Stepwise mutation of a minibinder against a DUF2147 protein

The target was a DUF2147 domain-containing protein from Sphingobacteriaceae.

Target sequence: MVKKFFTGSLVLFIVSFTFNVRSSSLEACDRICGKWQSEKKNCVVQVYRDGDDFKARLVWFDDADDSSKPMESRIDYKNPDKSLQSRKLIGMNVLEDLEYKAKSNTWENGMIYDAQTGKKWNSSAYLTSDGALKVNGYWHFKFIGRTMTFNRVQ

Starting binder sequence: QTPEEKAELNLADLRALKADGDEDLKEQAARARAEYEKMLKARLGDSEEARARVKELSRRLAEIVQ

All structures and outcomes here were computed, and none was confirmed by experiment.

Step 1. Q28->N, in binder helix 2, had a large positive predicted effect and was carried forward. Like glutamine, asparagine lay against target I144 and hydrogen-bonded to the backbone of target G145. Elsewhere, binder E23 gained a salt bridge to target K40 and binder R31 a hydrogen bond to the backbone of target F143, while binder L17 lost some packing. The shorter amide may have let the helix settle closer.

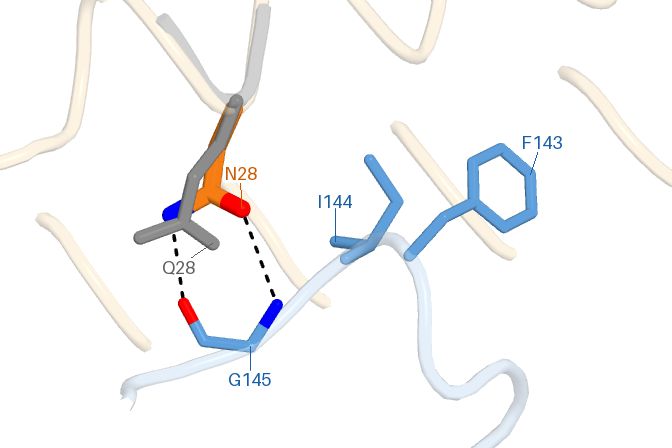
Q28->N near target F143, I144 and G145, with the old binder laid onto the new pose (old side chain gray, new one orange, target residues blue). In every panel, a dashed line is a polar contact in that particular model; a bond that most other predictions lack is treated as absent in the text.

Step 2. With D22->Y, in a binder loop, predicted affinity decreased sharply, and D22 stayed. Tyrosine still touched target R146 and hydrogen-bonded to the backbone of target T147, but could not replace the aspartate's salt bridge to R146. Binder E23 also lost target K40. Lost charge pairing, added bulk or both may have been responsible.

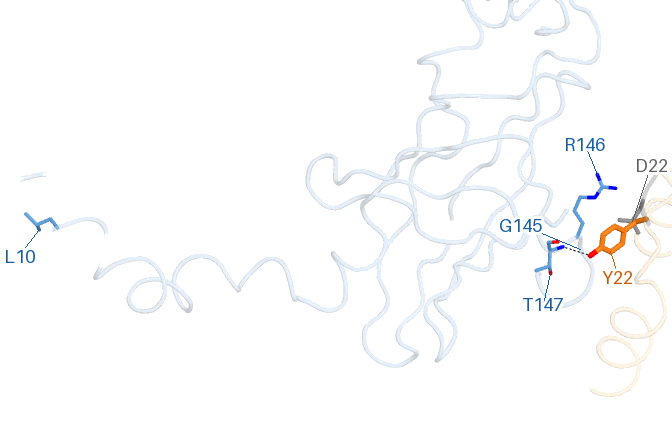
D22->Y beside target G145, R146 and T147.

Step 3. N10->F, in binder helix 1, made the design more likely to bind, by the model, and was kept. Both residues contacted target F141, F143 and I144, a nonpolar patch that plausibly suited a phenyl ring in this background. Binder D13 also gained a hydrogen bond to the backbone of target F141, while binder K6 drew away from the patch.

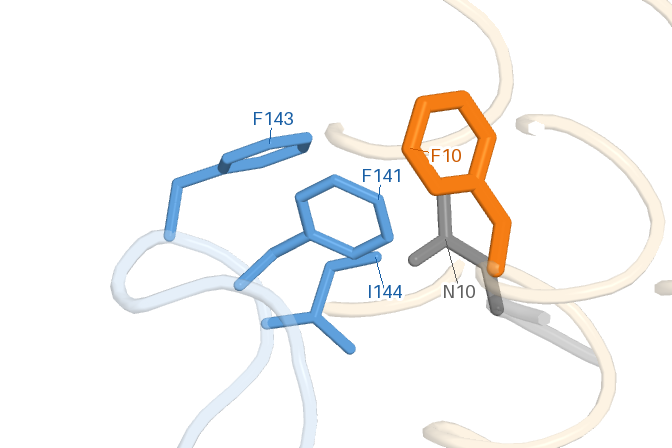
N10->F among target F141, F143 and I144.

Step 4. The helix 1 mutation D13->Q was expected to give a much weaker binder and was dropped. Aspartate had touched target W139, H140 and I144, hydrogen-bonding to the H140 side chain and the backbone of H140 and F141. The variant could not be placed reliably, which suggested that this network needed a short carboxylate.

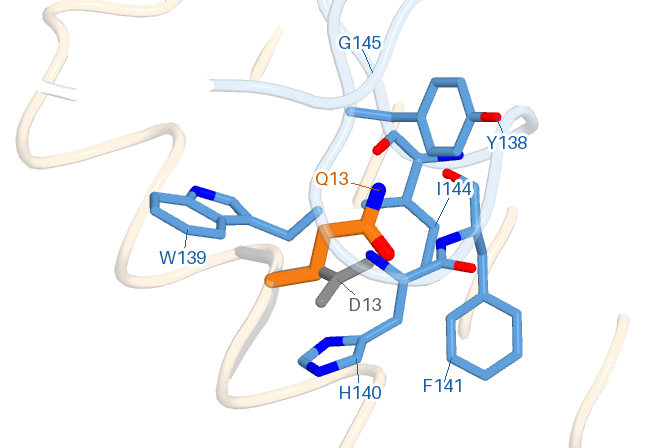
D13->Q laid onto the earlier design's pose, near target W139, H140, F141 and I144.

Step 5. Together, F10->L, D20->E and S58->G had a negative predicted effect, and none was kept. Binder L10 touched the same patch as F10. In helix 1, E20 lost the salt bridge and backbone hydrogen bond that D20 had made to target R146, and remained near the like charge of target D114. Position 58, in helix 3, stayed off the interface. No single mutation could be blamed.

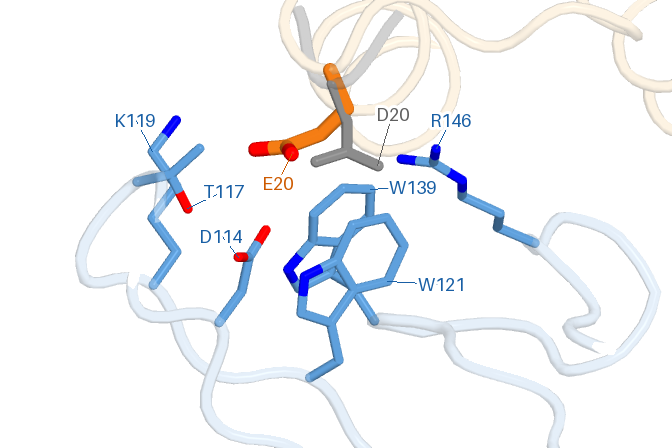
D20->E with target D114, K119, W121, W139 and R146.

Step 6. D13->Y left the design far less likely to bind, by the model, and was discarded. No dependable bound arrangement emerged. A bulky ring probably could not reproduce the aspartate's close hydrogen bonds to target H140 and F141.

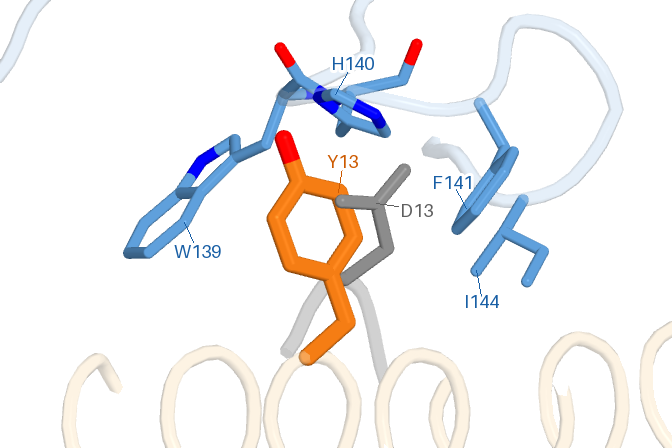
D13->Y near target W139, H140, F141 and I144.

Step 7. For G21->W, in the binder loop, the predicted effect was strongly negative, so glycine remained. It had made no lasting contact, whereas tryptophan reached target W121, G137 and R146. Neighboring binder D20 traded its bonds to target R146 for a salt bridge to target K119. The added packing may have come at the cost of a loop shape that glycine allowed.

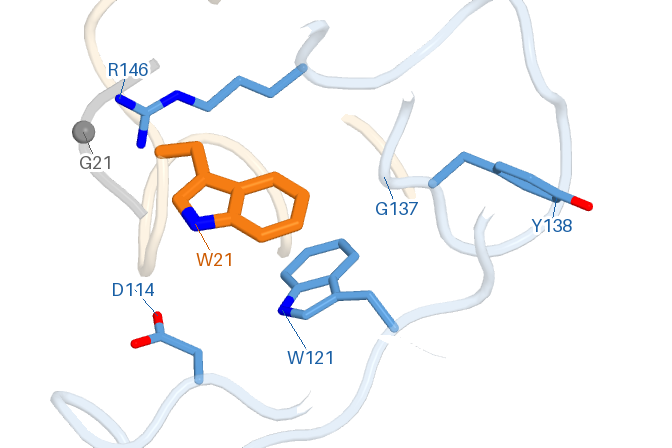
G21->W beside target W121, G137 and R146.

Step 8. Predicted affinity decreased greatly with L9->F, in helix 1, and leucine was retained. Both side chains rested against target H140 and F141, so the contacts did not explain the loss.

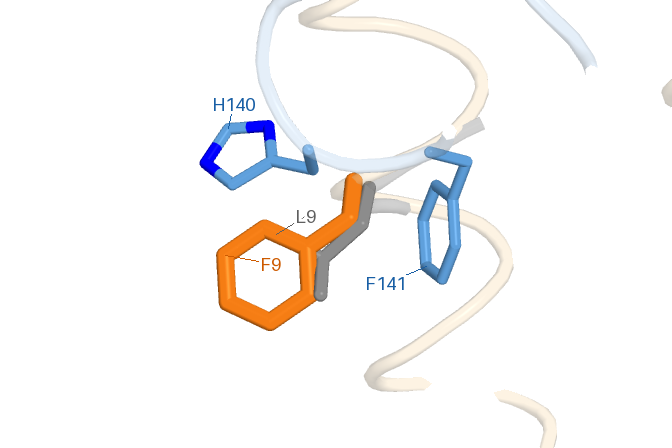
L9->F next to target H140 and F141.

Step 9. A16->F, also in helix 1, left predicted affinity about unchanged and was not adopted. The ring kept alanine's contacts with target W121 and W139 and added target K119, while binder D22 regained its salt bridge to target R146. The site seemed to accept bulk without rewarding it.

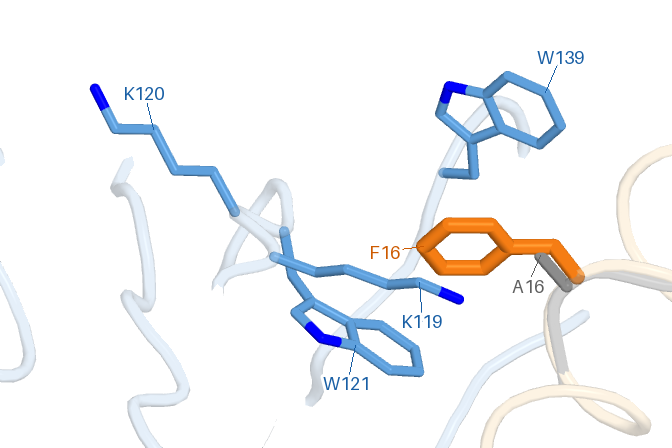
A16->F with target K119, W121 and W139.

Step 10. The L14->W variant was expected to be a far weaker binder and was set aside. From helix 1, leucine had met target I144 in an aliphatic contact. With tryptophan the binder's placement became uncertain, perhaps because the indole was too large for that space.

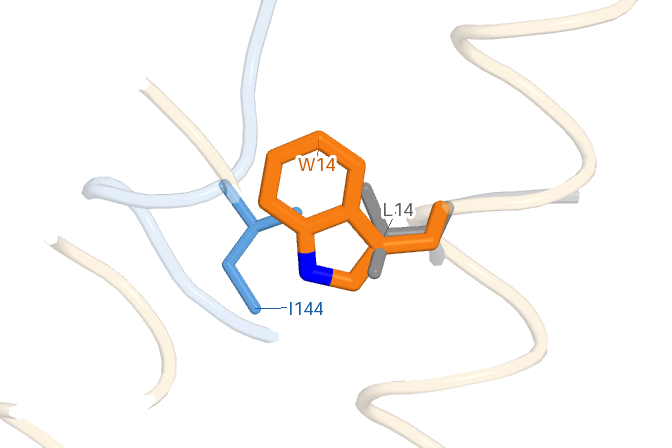
L14->W near target I144.

Step 11. L9->A had a large negative predicted effect, and leucine again stayed. Alanine still touched target F141 but no longer reached target H140, and binder D20 lost its backbone hydrogen bond to target R146. Taken with step 8, this suggested that the site preferred leucine's size and shape to either a methyl group or a ring.

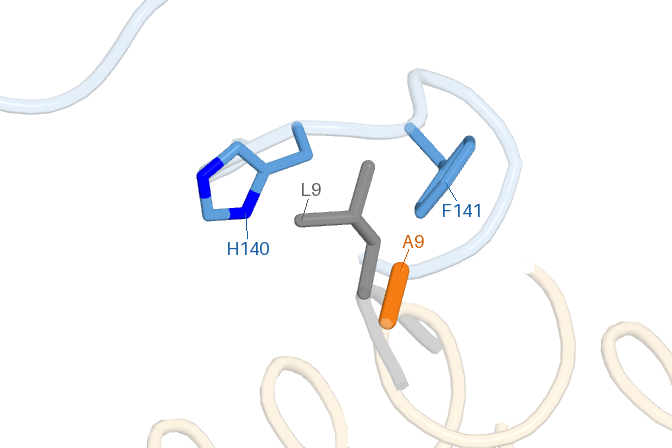
L9->A next to target H140 and F141.

Step 12. The loop mutation D22->Q was roughly neutral in the prediction and was not kept. In the best design so far, D22 only grazed target R146, and glutamine did likewise. Unlike in step 2, there was no salt bridge to lose and no ring to accommodate, which may explain the tolerance.

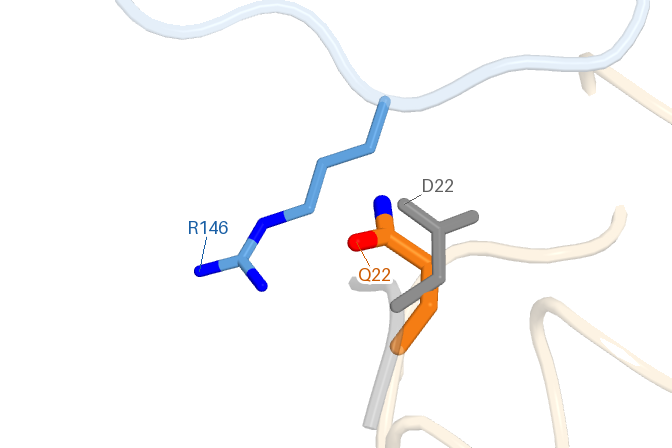
D22->Q beside target R146.

Step 13. Combining K6->L, L9->V and R31->L made the design much less likely to bind, by the model, and all were dropped. Binder K6 had brushed target F141, binder L9 had covered target H140 and F141, and binder R31, in helix 2, had held target F143 by packing and a hydrogen bond to its backbone. A leucine side chain cannot donate that bond, but the variant had no trustworthy placement and the mutations' effects could not be separated.

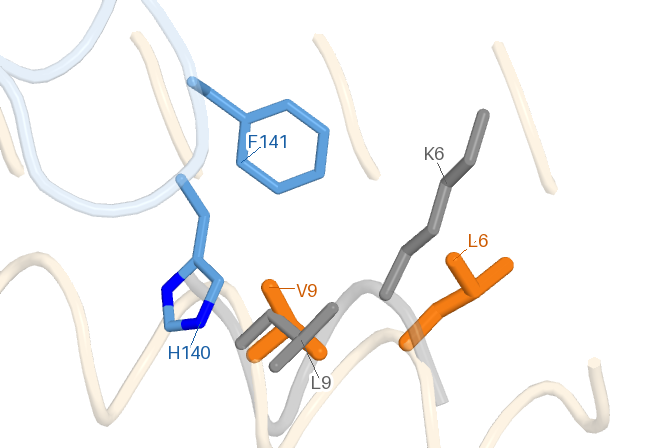
L9->V and K6->L near target H140 and F141.

Step 14. With F10->W, predicted affinity decreased steeply, and the mutation was rejected. Tryptophan still contacted target F141, F143 and I144. However, binder L9 lost target H140, and binder D13 lost its hydrogen bonds to the backbone of target H140 and F141. The larger ring probably nudged helix 1 away from this target loop.

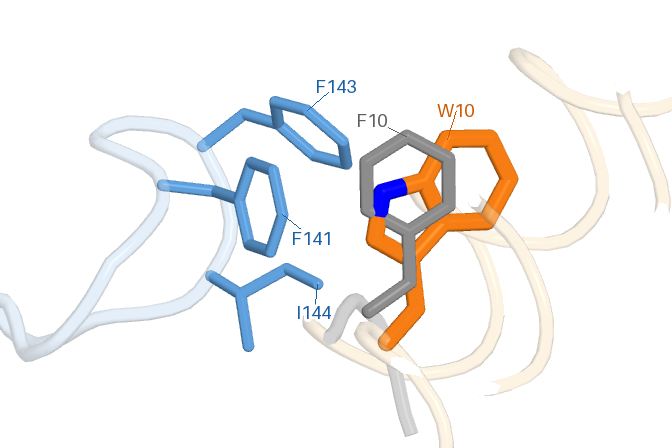
F10->W among target F141, F143 and I144.

Step 15. The predicted effect of D13->L was strongly negative, and aspartate stayed. The model found no convincing way to seat the variant. Leucine resembles aspartate in shape but its side chain cannot hydrogen-bond to target H140 or F141, so size alone seemed insufficient here.

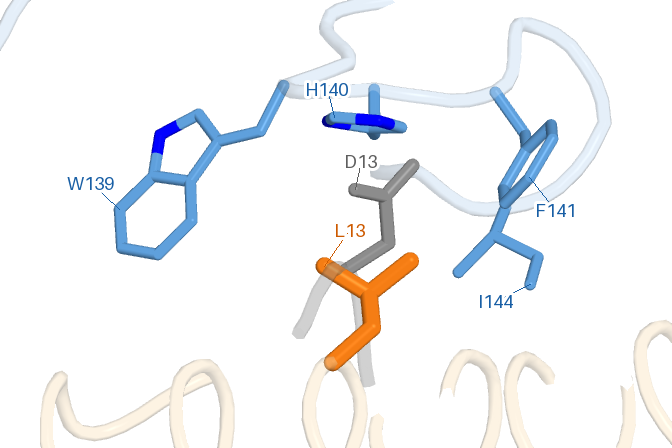
D13->L near target W139, H140, F141 and I144.

Step 16. With Q1->M, K6->M and F10->N together, predicted affinity increased, and this became the best design so far. Binder M1, at the N-terminus, and M6, in helix 1, both lay against target F141, where Q1 had made no stable contact and K6 only a glancing one. Binder N10 touched the same patch as F10, and binder D20 and D22 formed salt bridges to target K119 and R146, respectively. Flexible, nonpolar methionines may have suited the target's aromatic ring, although this step alone could not assign credit.

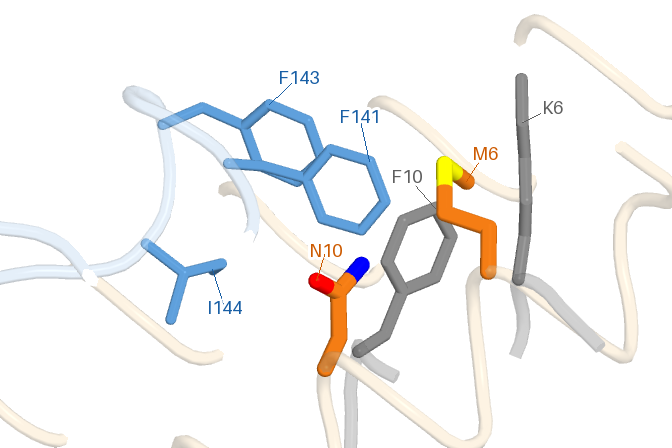
F10->N and K6->M with target F141, F143 and I144.

Step 17. The variant carrying M1->T, M6->V and N10->W was expected to be a much weaker binder and was discarded. The shorter T1 and V6 lost the methionines' contact with target F141. Binder W10 stayed on the nonpolar patch, but binder L9 lost target H140, as in step 14. Either the lost packing or the added bulk could have contributed.

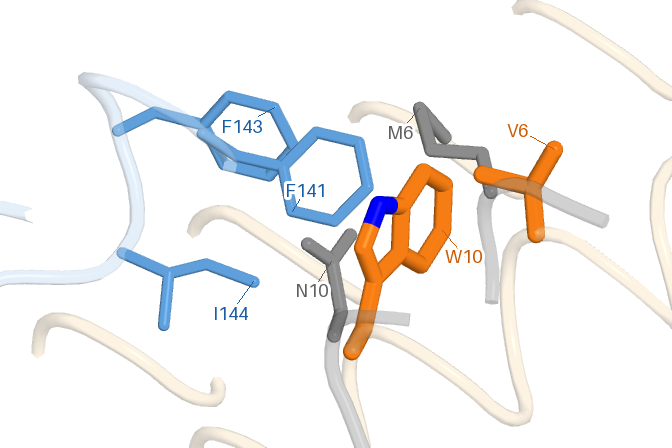
N10->W and M6->V with target F141, F143 and I144.

Step 18. N10->F, now alongside M1 and M6, made no appreciable difference to predicted affinity, so N10 remained. The ring kept asparagine's contacts with target F141, F143 and I144, and binder L17 and A32 gained I144, but both methionines lost F141. Phenylalanine and the methionine pair may therefore have been alternative ways to cover one patch. The result also pointed to the methionine mutations, taken together, as the source of the gain in step 16.

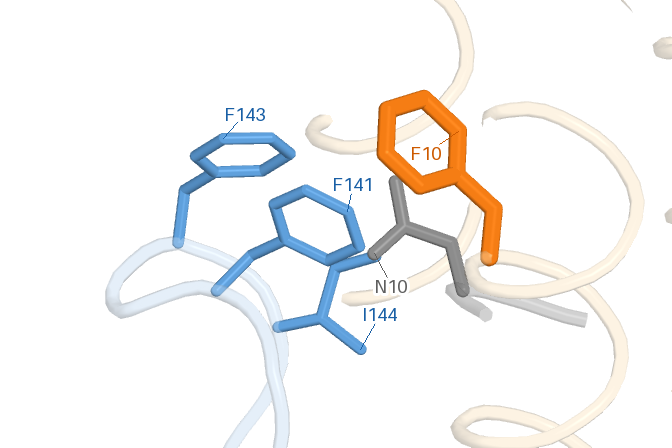
N10->F near target F141, F143 and I144, with the old binder laid onto the new pose.

Step 19. A32->F, in helix 2, had a large negative predicted effect and was not kept. Alanine had only skimmed target F143 and I144, while phenylalanine pressed against both. The added contacts did not explain the loss, though the ring may have crowded the helix.

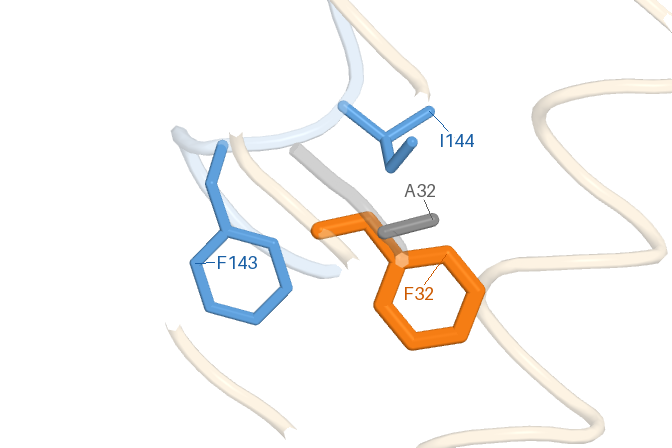
A32->F beside target F143 and I144.

The best design overall carried Q1->M, K6->M and Q28->N, with position 10 back at its starting asparagine. It was expected to be a much stronger binder than the start, and its interface was predicted with confidence.

Final binder sequence: MTPEEMAELNLADLRALKADGDEDLKENAARARAEYEKMLKARLGDSEEARARVKELSRRLAEIVQ

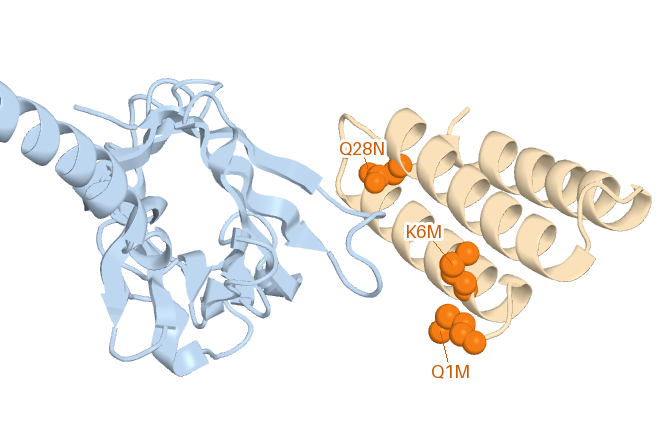
The final complex, with the target pale blue, the binder pale orange and the side chains that differ from the start as orange spheres.

The predictions favored a binder that fitted closely around the target loop from W139 to G145. On binder helix 1, they favored aspartate at 13 to hydrogen-bond with target H140, leucine at 9 against target H140 and F141, and nonpolar residues at 16 and 17 by the target's tryptophans. The patch around target F141 was best covered by methionines at binder positions 1 and 6; phenylalanine at 10 helped only without them. On helix 2, asparagine was preferred to glutamine at 28, where it bonded to the backbone of target G145. Binder R31 and E35 lay against target F143, though neither was tested alone. Acidic binder residues at 20, 22 and 23 paired with target K119, R146 and K40, respectively, although the charge at 22 was dispensable in one background.

The predictions disfavored replacing binder D13, changing L9 to alanine or phenylalanine, putting tryptophan at 10, 14 or 21, and putting an aromatic ring at 22 or 32. A ring at 16 was merely tolerated. Overall, they favored side chains sized to preserve the hydrogen bonds to the target loop over larger ones that simply touched more of it.